# Fitting a helical minibinder to a pyridoxamine 5'-phosphate oxidase family protein

A cysteine sits in a target loop, beside a helix bearing both greasy and charged side chains. This site belongs to a pyridoxamine 5'-phosphate oxidase family protein from an Oscillospiraceae bacterium, and the starting binder lays its first helix across it. Every structure here, and every gain, loss or tie, is a computed estimate rather than a measurement.

Target sequence: MMIRREITDIDEIDAVLREAKMCRLALIDGDRPYIEPLLFGYCLSGGNPEFYFRCGEKSELIDIIKKNNKASFEIDKLNEVVPDEENPSLFEADYEYVSVTGTIEFITGIDKITGFSHILKKYNENGGECNISEQVLNSFAVLKLTADEIYCKKQTKAIGEPNEIEQGND

Starting binder: NPALSAEEKEDARLIIPLARQYIESIRRRRAEEGGAQSREQREKDDRMIAAAQRKIKELEAELQ

The predicted pose of the binder on its target:
Amino acid sequence: MMIRREITDIDEIDAVLREAKMCRLALIDGDRPYIEPLLFGYCLSGGNPEFYFRCGEKSELIDIIKKNNKASFEIDKLNEVVPDEENPSLFEADYEYVSVTGTIEFITGIDKITGFSHILKKYNENGGECNISEQVLNSFAVLKLTADEIYCKKQTKAIGEPNEIEQGND
Amino acid sequence: NPALSAEEKEDARLIIPLARQYIESIRRRRAEEGGAQSREQREKDDRMIAAAQRKIKELEAELQ
């Protein structure tokens, strides 16, 4: 059986985001959805969650966002596909995810450095010094998604029946 | 003010050196160009350097 839980604790949400390696950024391209996988950074402190992305200056993302700045962001982690004990064709996922909806904007100047630092923090795990020059920063755009809504869910398989465990059937 | 969280302090410690490197890269480019830089570009560079210096000062104060 699966246990389904909405997660509202910020430290638990942070744990899910920290482990995720790529996101799916969903945009509105006229009448059509558009999804692009991206590396991302994030900042949960200061009240409103913010998410950061890097893209090339000629990316299609830029034209789409200029026309419609509504966006969604999703990350997930699959832990296991769990078959039903009576019918293996009835399988479910043991997984967790974060979904965000909000507005995206291009950031410039010192804010671009700050936003890019959140991306670096996620992928520079050794804490080594990163070198940033004007030429490097001018070679890409940085996007900021400000969250209007954030939703986090865990769906986990149930641990065995408590009475069997309590009876010491080792 | 309330003390910054460990994570906020970690962020500040990452941002400060990045902002310093950005300022230094602008100054190096200006030195290499000598007097050829337009007034408009020089003024834009000055505003960017000042904004980055202000951010560094703010973050250093928050780390106290």

The binder has 64 residues, so higher numbers belong to the target; lower ones are the binder's unless stated otherwise. Each candidate is made from the baseline, the best design so far, and compared with it.

## The ends of the interface

Leu14 rests on Ser117 and Lys121, Tyr22 on Ile113, Glu134 and Leu137, and Ser25 on Ser133 while hydrogen-bonding to Glu134's backbone. Asp45 lies near Glu134. Do L14A, Y22F, S25E and D45E improve binding?

No, predicted binding is worse. Phe22 leaves Glu134 and Leu137, while Glu25 trades the hydrogen bond for a like charge beside Glu134, plausibly part of the cost.

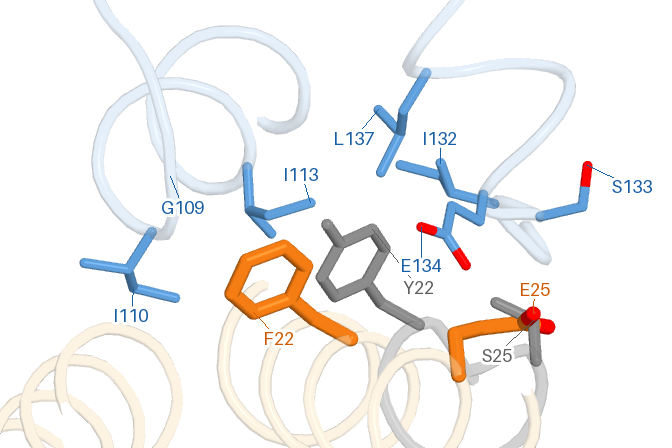
Y22F and S25E near Ile113, Glu134 and Leu137, with old side chains gray, new ones orange and target residues blue. The close-ups each come from a single predicted structure, whose polar contacts are dashed; the text follows the consensus of the predictions, so the two can differ.

Glu7 pairs with Lys121 near the target's Asp14, Glu8 touches the target's Ser45, Ile26 meets Glu134, and Ala52 grazes Ile110. How do E7L, E8Q, I26L and A52K rate?

Very harmful, by prediction. The binder finds no reliable placement, leaving no contacts to explain why.

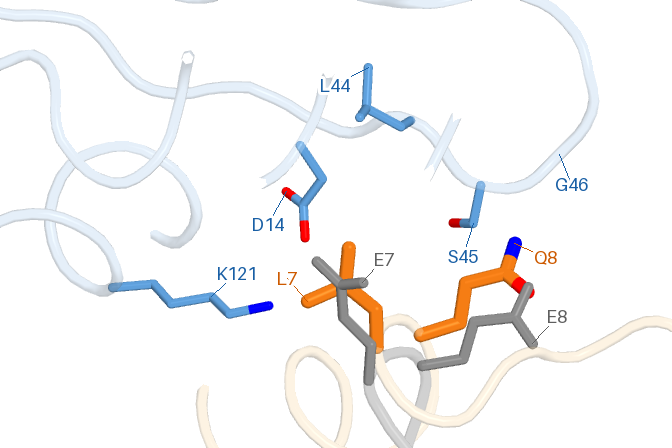
E7L and E8Q laid onto the baseline's pose, near the target's Asp14, Ser45 and Lys121.

Asp11 touches His118 and forms a salt bridge with Lys121; Ala19 brushes Ile110 and Ile113. Would you regret ordering D11S with A19L?

Not really; predicted binding is about unchanged, and the baseline stays. Ser11 hydrogen-bonds to Lys121 and Leu19 packs against Ile113, perhaps offsetting the lost bridge.

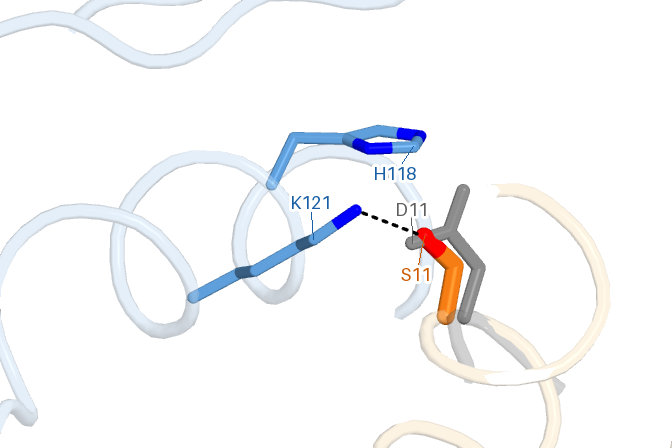
D11S beside His118 and Lys121.

## The face around Ser117 and Lys121

Leu14 lies against Ser117 and Lys121, and Asp45 near the like-charged Glu134. Does binding survive L14V and D45G intact?

No, it weakens in the model. Val14 only skims Ser117, and Leu18 loses Ser117, Leu120 and Cys130. Both new residues are poorer helix formers, which may outweigh removing the repulsion.

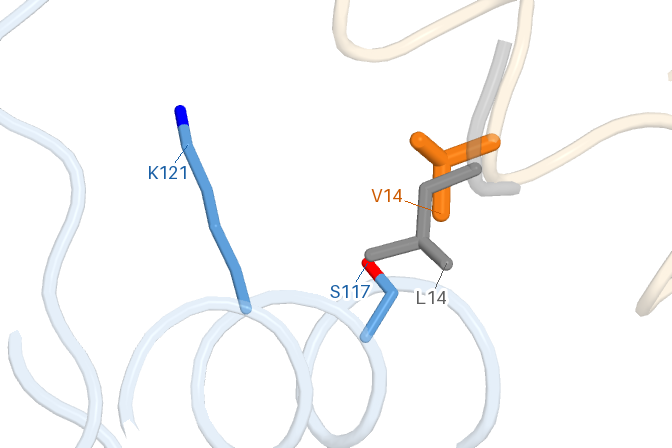
L14V beside Ser117 and Lys121.

Glu10 only grazes Lys121, which Leu14 packs against along with Ser117. Do E10Q and L14M strengthen binding?

No, computed binding stays about the same, so neither is kept. Met14 retains leucine's partners and reaches Leu120, possibly compensating as Leu18 lets go of Leu120 and Cys130.

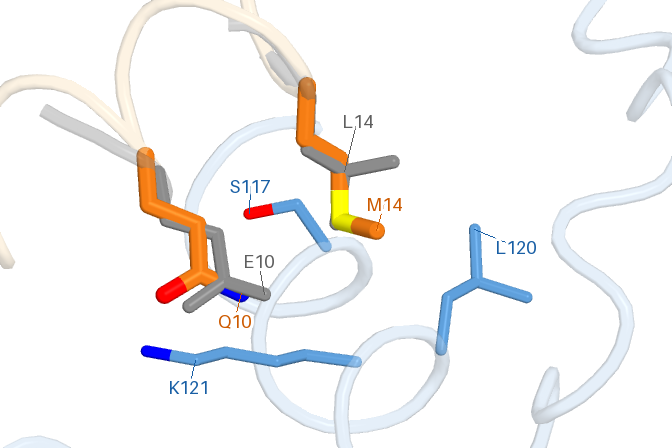
L14M and E10Q near Ser117, Leu120 and Lys121.

Leu18 nestles among Ser117, Leu120, Cys130 and Ile132, next to Leu14 on Ser117 and Lys121. What is the verdict on L14E with L18F?

Harmful, most likely, going by the prediction. Glu14 touches Lys121 without forming a salt bridge, Glu7 loses its own bridge, and Phe18 misses Cys130. A rigid ring may fit this hollow less well than leucine.

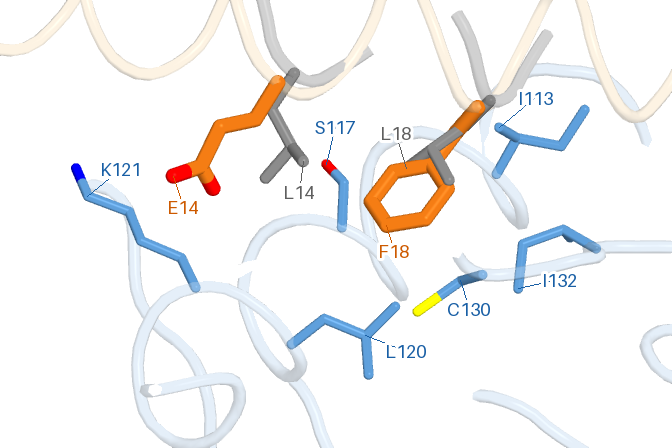
L18F and L14E among Ser117, Leu120, Lys121, Cys130 and Ile132.

Glu8 touches the target's Ser45, Asp11 meets His118 and Lys121, Gln21 hydrogen-bonds to the backbones of Cys130 and Ile132, and Asp45 neighbors Glu134. Would E8Q, D11Y, Q21I and D45H be a regrettable order?

Probably; modelled binding gets worse. Tyr11 hydrogen-bonds to His118, but the binder shifts and Ile21 moves onto Glu134 and Leu137. Isoleucine's side chain cannot hydrogen-bond to the loop, so an anchor may be missing.

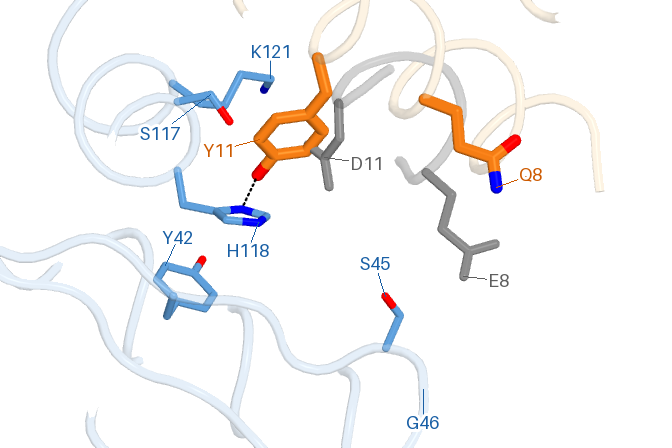
D11Y and E8Q near the target's Ser45, His118 and Lys121.

Ile15 brushes Thr114 and Ser117, Leu18 fills its hollow by Leu120, Asp45 sits near Glu134, and Ala51 grazes Ile110. Does binding withstand I15L, L18H, D45M and A51L?

No, it is predicted to weaken. Leu15 packs on Thr114, but Met45 and Leu51 find no lasting partner. His18 hydrogen-bonds to Ser117 while giving up Leu120 and Cys130, suggesting a poor exchange of nonpolar packing for polarity.

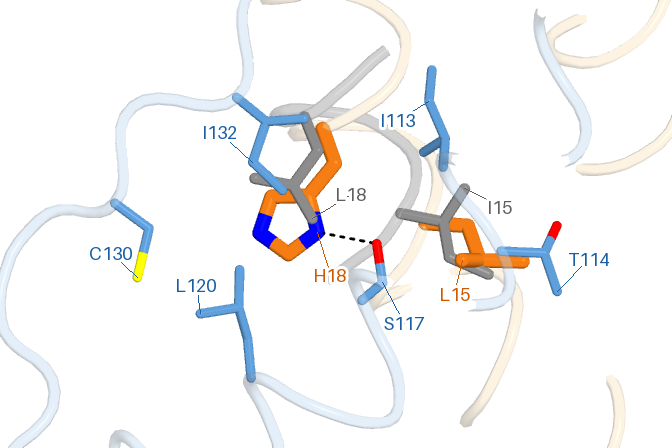
L18H and I15L near Thr114, Ser117, Leu120 and Ile132.

## The loop from Asn124 to Ile132

Leu14 contacts Ser117 and Lys121, while Gln21 touches Asn131 and bonds to the backbones of Cys130 and Ile132. Do L14A and Q21S make a better binder?

Yes, predicted binding goes up, and this becomes the baseline. Ala14 has no steady contact, but Ser21 keeps Asn131 and the Ile132 bond. Pro17 meets Glu129, Leu18 reaches Asn131, and Tyr22 forms a backbone-to-backbone hydrogen bond with Ile132. The shorter side chains may let helix and loop draw closer.

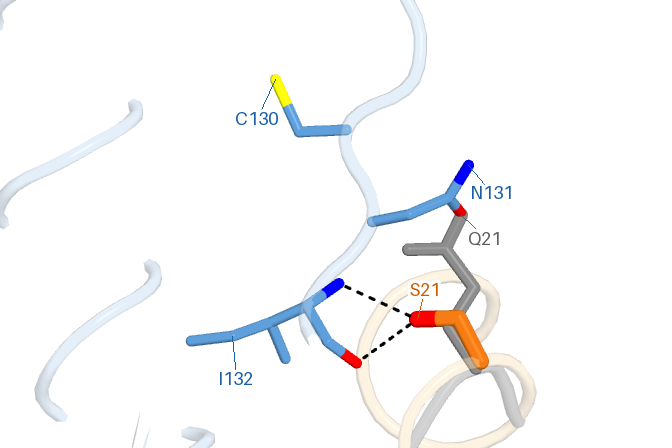
Q21S beside Cys130, Asn131 and Ile132.

Ala14 now lacks a partner, and Glu7 bridges to Lys121 close to the target's Asp14. How should E7N with A14Y be rated?

Beneficial, according to the model, and both carry forward. Tyr14 packs against Leu120, Lys121 and Asn124, and hydrogen-bonds to Asn124. Its long, polar-tipped ring probably suits this mixed surface, though Asn7, which sheds both the bridge and the repulsion, may contribute.

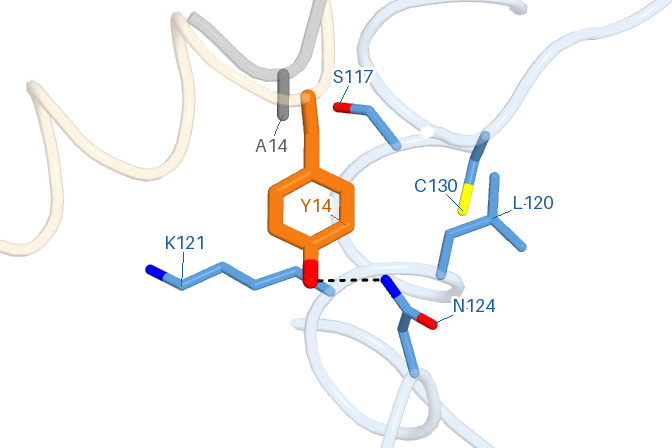
A14Y near Leu120, Lys121 and Asn124.

Pro17 rests on Glu129; Ser21 touches Asn131 and bonds to Ile132's backbone. Would you regret P17K with S21Q?

Probably; computed binding drops. Lys17 gains a salt bridge with Glu129 and Gln21 bonds to the loop backbone, but Tyr14 loses its hydrogen bond to Asn124. The longer side chains may disturb the close fit.

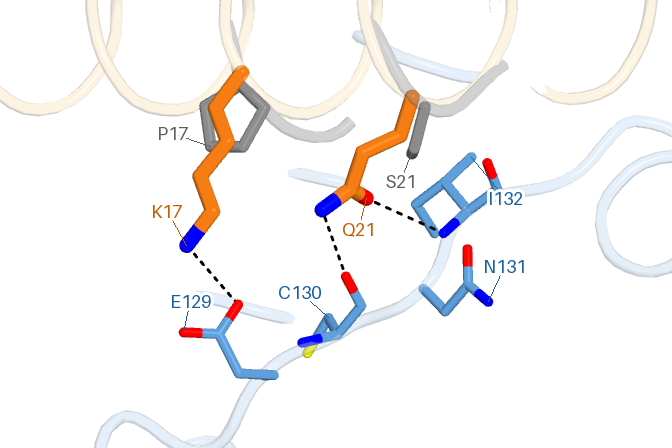
S21Q and P17K along Glu129, Cys130, Asn131 and Ile132.

## The nonpolar surface from Ile110 to Cys130

Tyr22 covers Ile113, Glu134 and Leu137 and bonds through its backbone to Ile132; Lys55 lies on Ile110 and Thr114. Does binding come through Y22R and K55R intact?

No, it is predicted to weaken sharply, and no trustworthy complex emerges. Putting a charge where the ring covers nonpolar residues is the likelier culprit, though it is not tested alone.

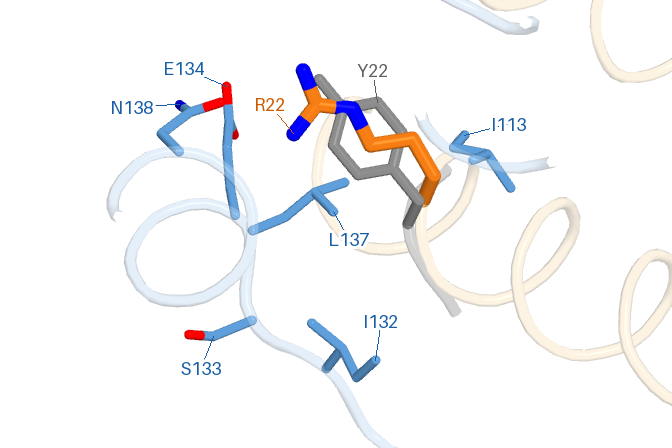
Y22R near Ile113, Ile132, Glu134 and Leu137.

Leu18 contacts Ser117, Leu120 and the loop from Cys130 to Ile132, while Lys55 meets Ile110 and Thr114. Do L18R and K55I help?

No, modelled binding is worse. Ile55 keeps only Ile110. Arg18 bonds to Cys130's backbone and still touches Ile132, but leaves Ser117 and Leu120, as though the hollow resists a charged occupant.

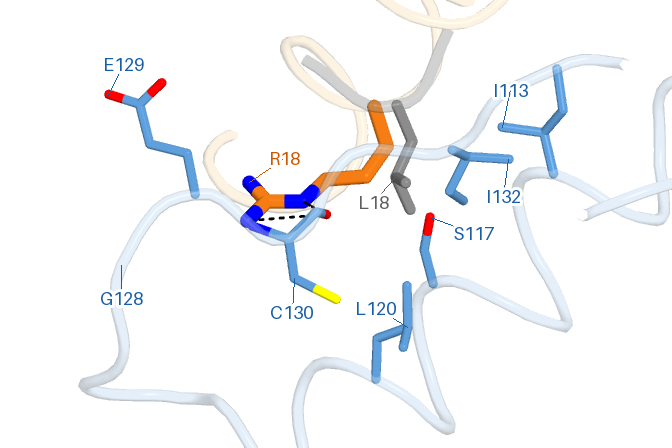
L18R among Ser117, Leu120, Cys130 and Ile132.

Glu8 now hydrogen-bonds to the target's Ser45, and Ile15 packs against Thr114. How do E8S and I15Q fare?

Harmful, most likely, in the prediction. Ser8 scarcely reaches the target's Ser45, while Gln15 keeps Thr114 and bonds to Ser117. That new bond may not repay the lost one and the added polarity.

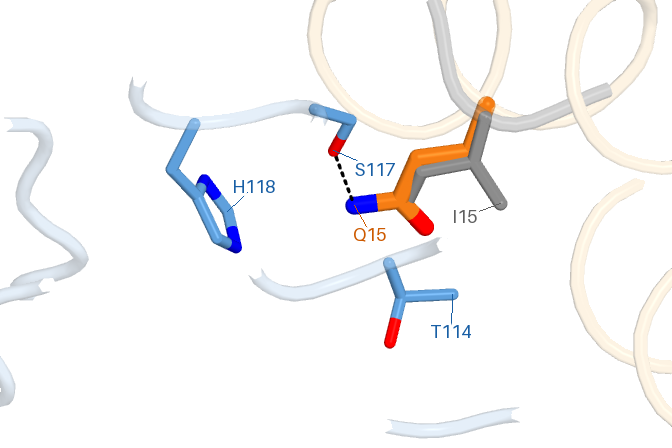
I15Q near Thr114, Ser117 and His118.

Tyr14 spans Leu120, Lys121 and Asn124, Leu18 occupies the hollow, Ile26 meets Glu134, and Ala52 brushes Ile110. Is Y14L, L18F, I26V and A52M an order to regret?

Probably; predicted binding gets far worse. Phe18 reaches Phe116, Met52 packs on Ile110 and Ile113, and Val26 keeps Glu134. However, Leu14 misses Asn124, Pro17 leaves Glu129, and Tyr22 loses its backbone bond, so the added bulk may be prying the loop away.

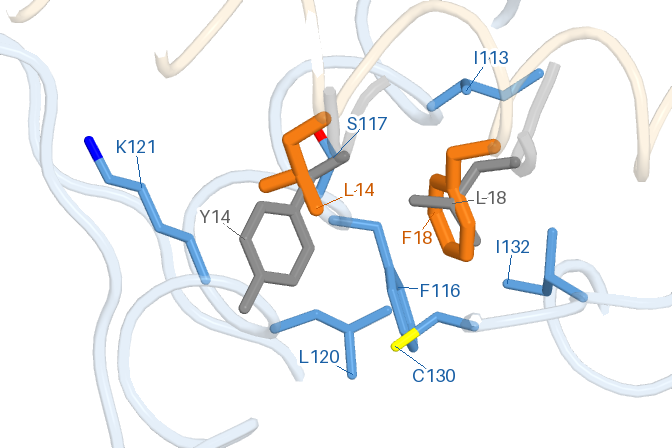
L18F and Y14L near Phe116, Ser117, Leu120, Lys121 and Cys130.

Tyr14 bonds to Asn124, Leu18 packs by Leu120 and Ile132, Tyr22 covers Ile113 and Leu137, and Lys55 touches Ile110 and Thr114. Does binding survive Y14F, L18F, Y22R and K55T?

No, computed binding falls steeply, with no dependable pose. Y22R again accompanies such a collapse, but the missing hydroxyl at 14 and the ring at 18 could share the blame.

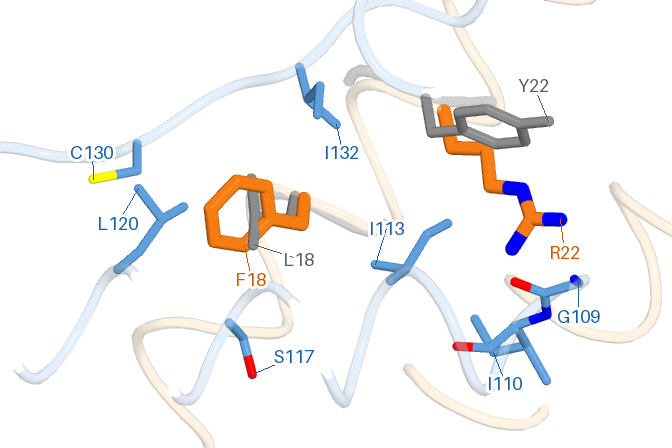
L18F and Y22R laid onto the baseline's pose, near Ile113, Leu120 and Ile132.

Pro17 touches Glu129, Ile26 touches Glu134, Ala51 touches Ile110, and Lys44 has no steady partner. Do P17M, I26V, K44H and A51G raise binding?

Yes, predicted binding rises, and all are kept. Met17 extends to Cys130, Val26 holds Glu134, His44 stays clear and Gly51 only grazes Ile110. Leu18 gains Phe116, Ala19 gains Ile113 and Tyr22 gains Ile110. Replacing proline with flexible, helix-friendly methionine may improve the seating, though no mutation is isolated.

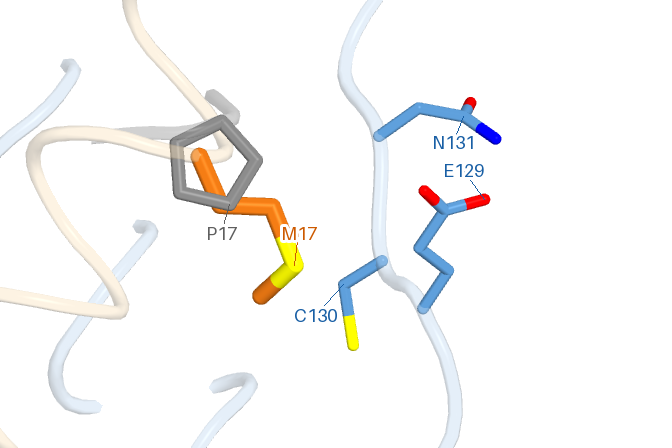
P17M beside Glu129, Cys130 and Asn131.

## What this target wants

That candidate is the best overall, with a confidently modelled interface and far better predicted binding than the start. It carries E7N, L14Y, P17M, Q21S, I26V, K44H and A51G.

Final binder: NPALSANEKEDARYIIMLARSYIESVRRRRAEEGGAQSREQREHDDRMIAGAQRKIKELEAELQ

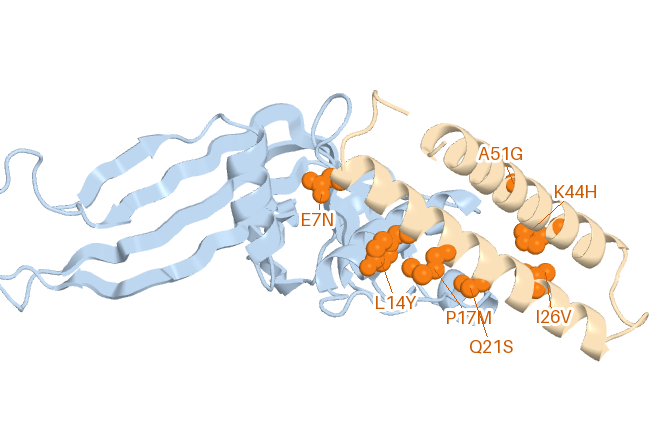
The final complex, with the target pale blue, the binder pale orange and side chains that differ from the start as orange spheres.

Because mutations come in groups, preferences at single positions are inferences. The predictions favor a core of Leu18 in the hollow by Phe116, Leu120, Cys130 and Ile132, with Tyr22 over Ile110, Ile113 and Leu137. Around it they favor a tyrosine at 14 reaching Asn124, a flexible nonpolar residue at 17, and a small hydrogen-bonding residue at 21.

At the edges, the best design keeps Ser25 and Arg29 on Glu134, Asp11 on Lys121, and Glu8 on the target's Ser45. Its second helix covers Ile110 with Met48 and Ala52.

The predictions disfavor rings or charge at 18, arginine at 22, and probably an acid at 25. They give no reason to replace Asp45 despite its nearby like charge, and they reward a close fit to the loop more consistently than an extra salt bridge or side-chain hydrogen bond.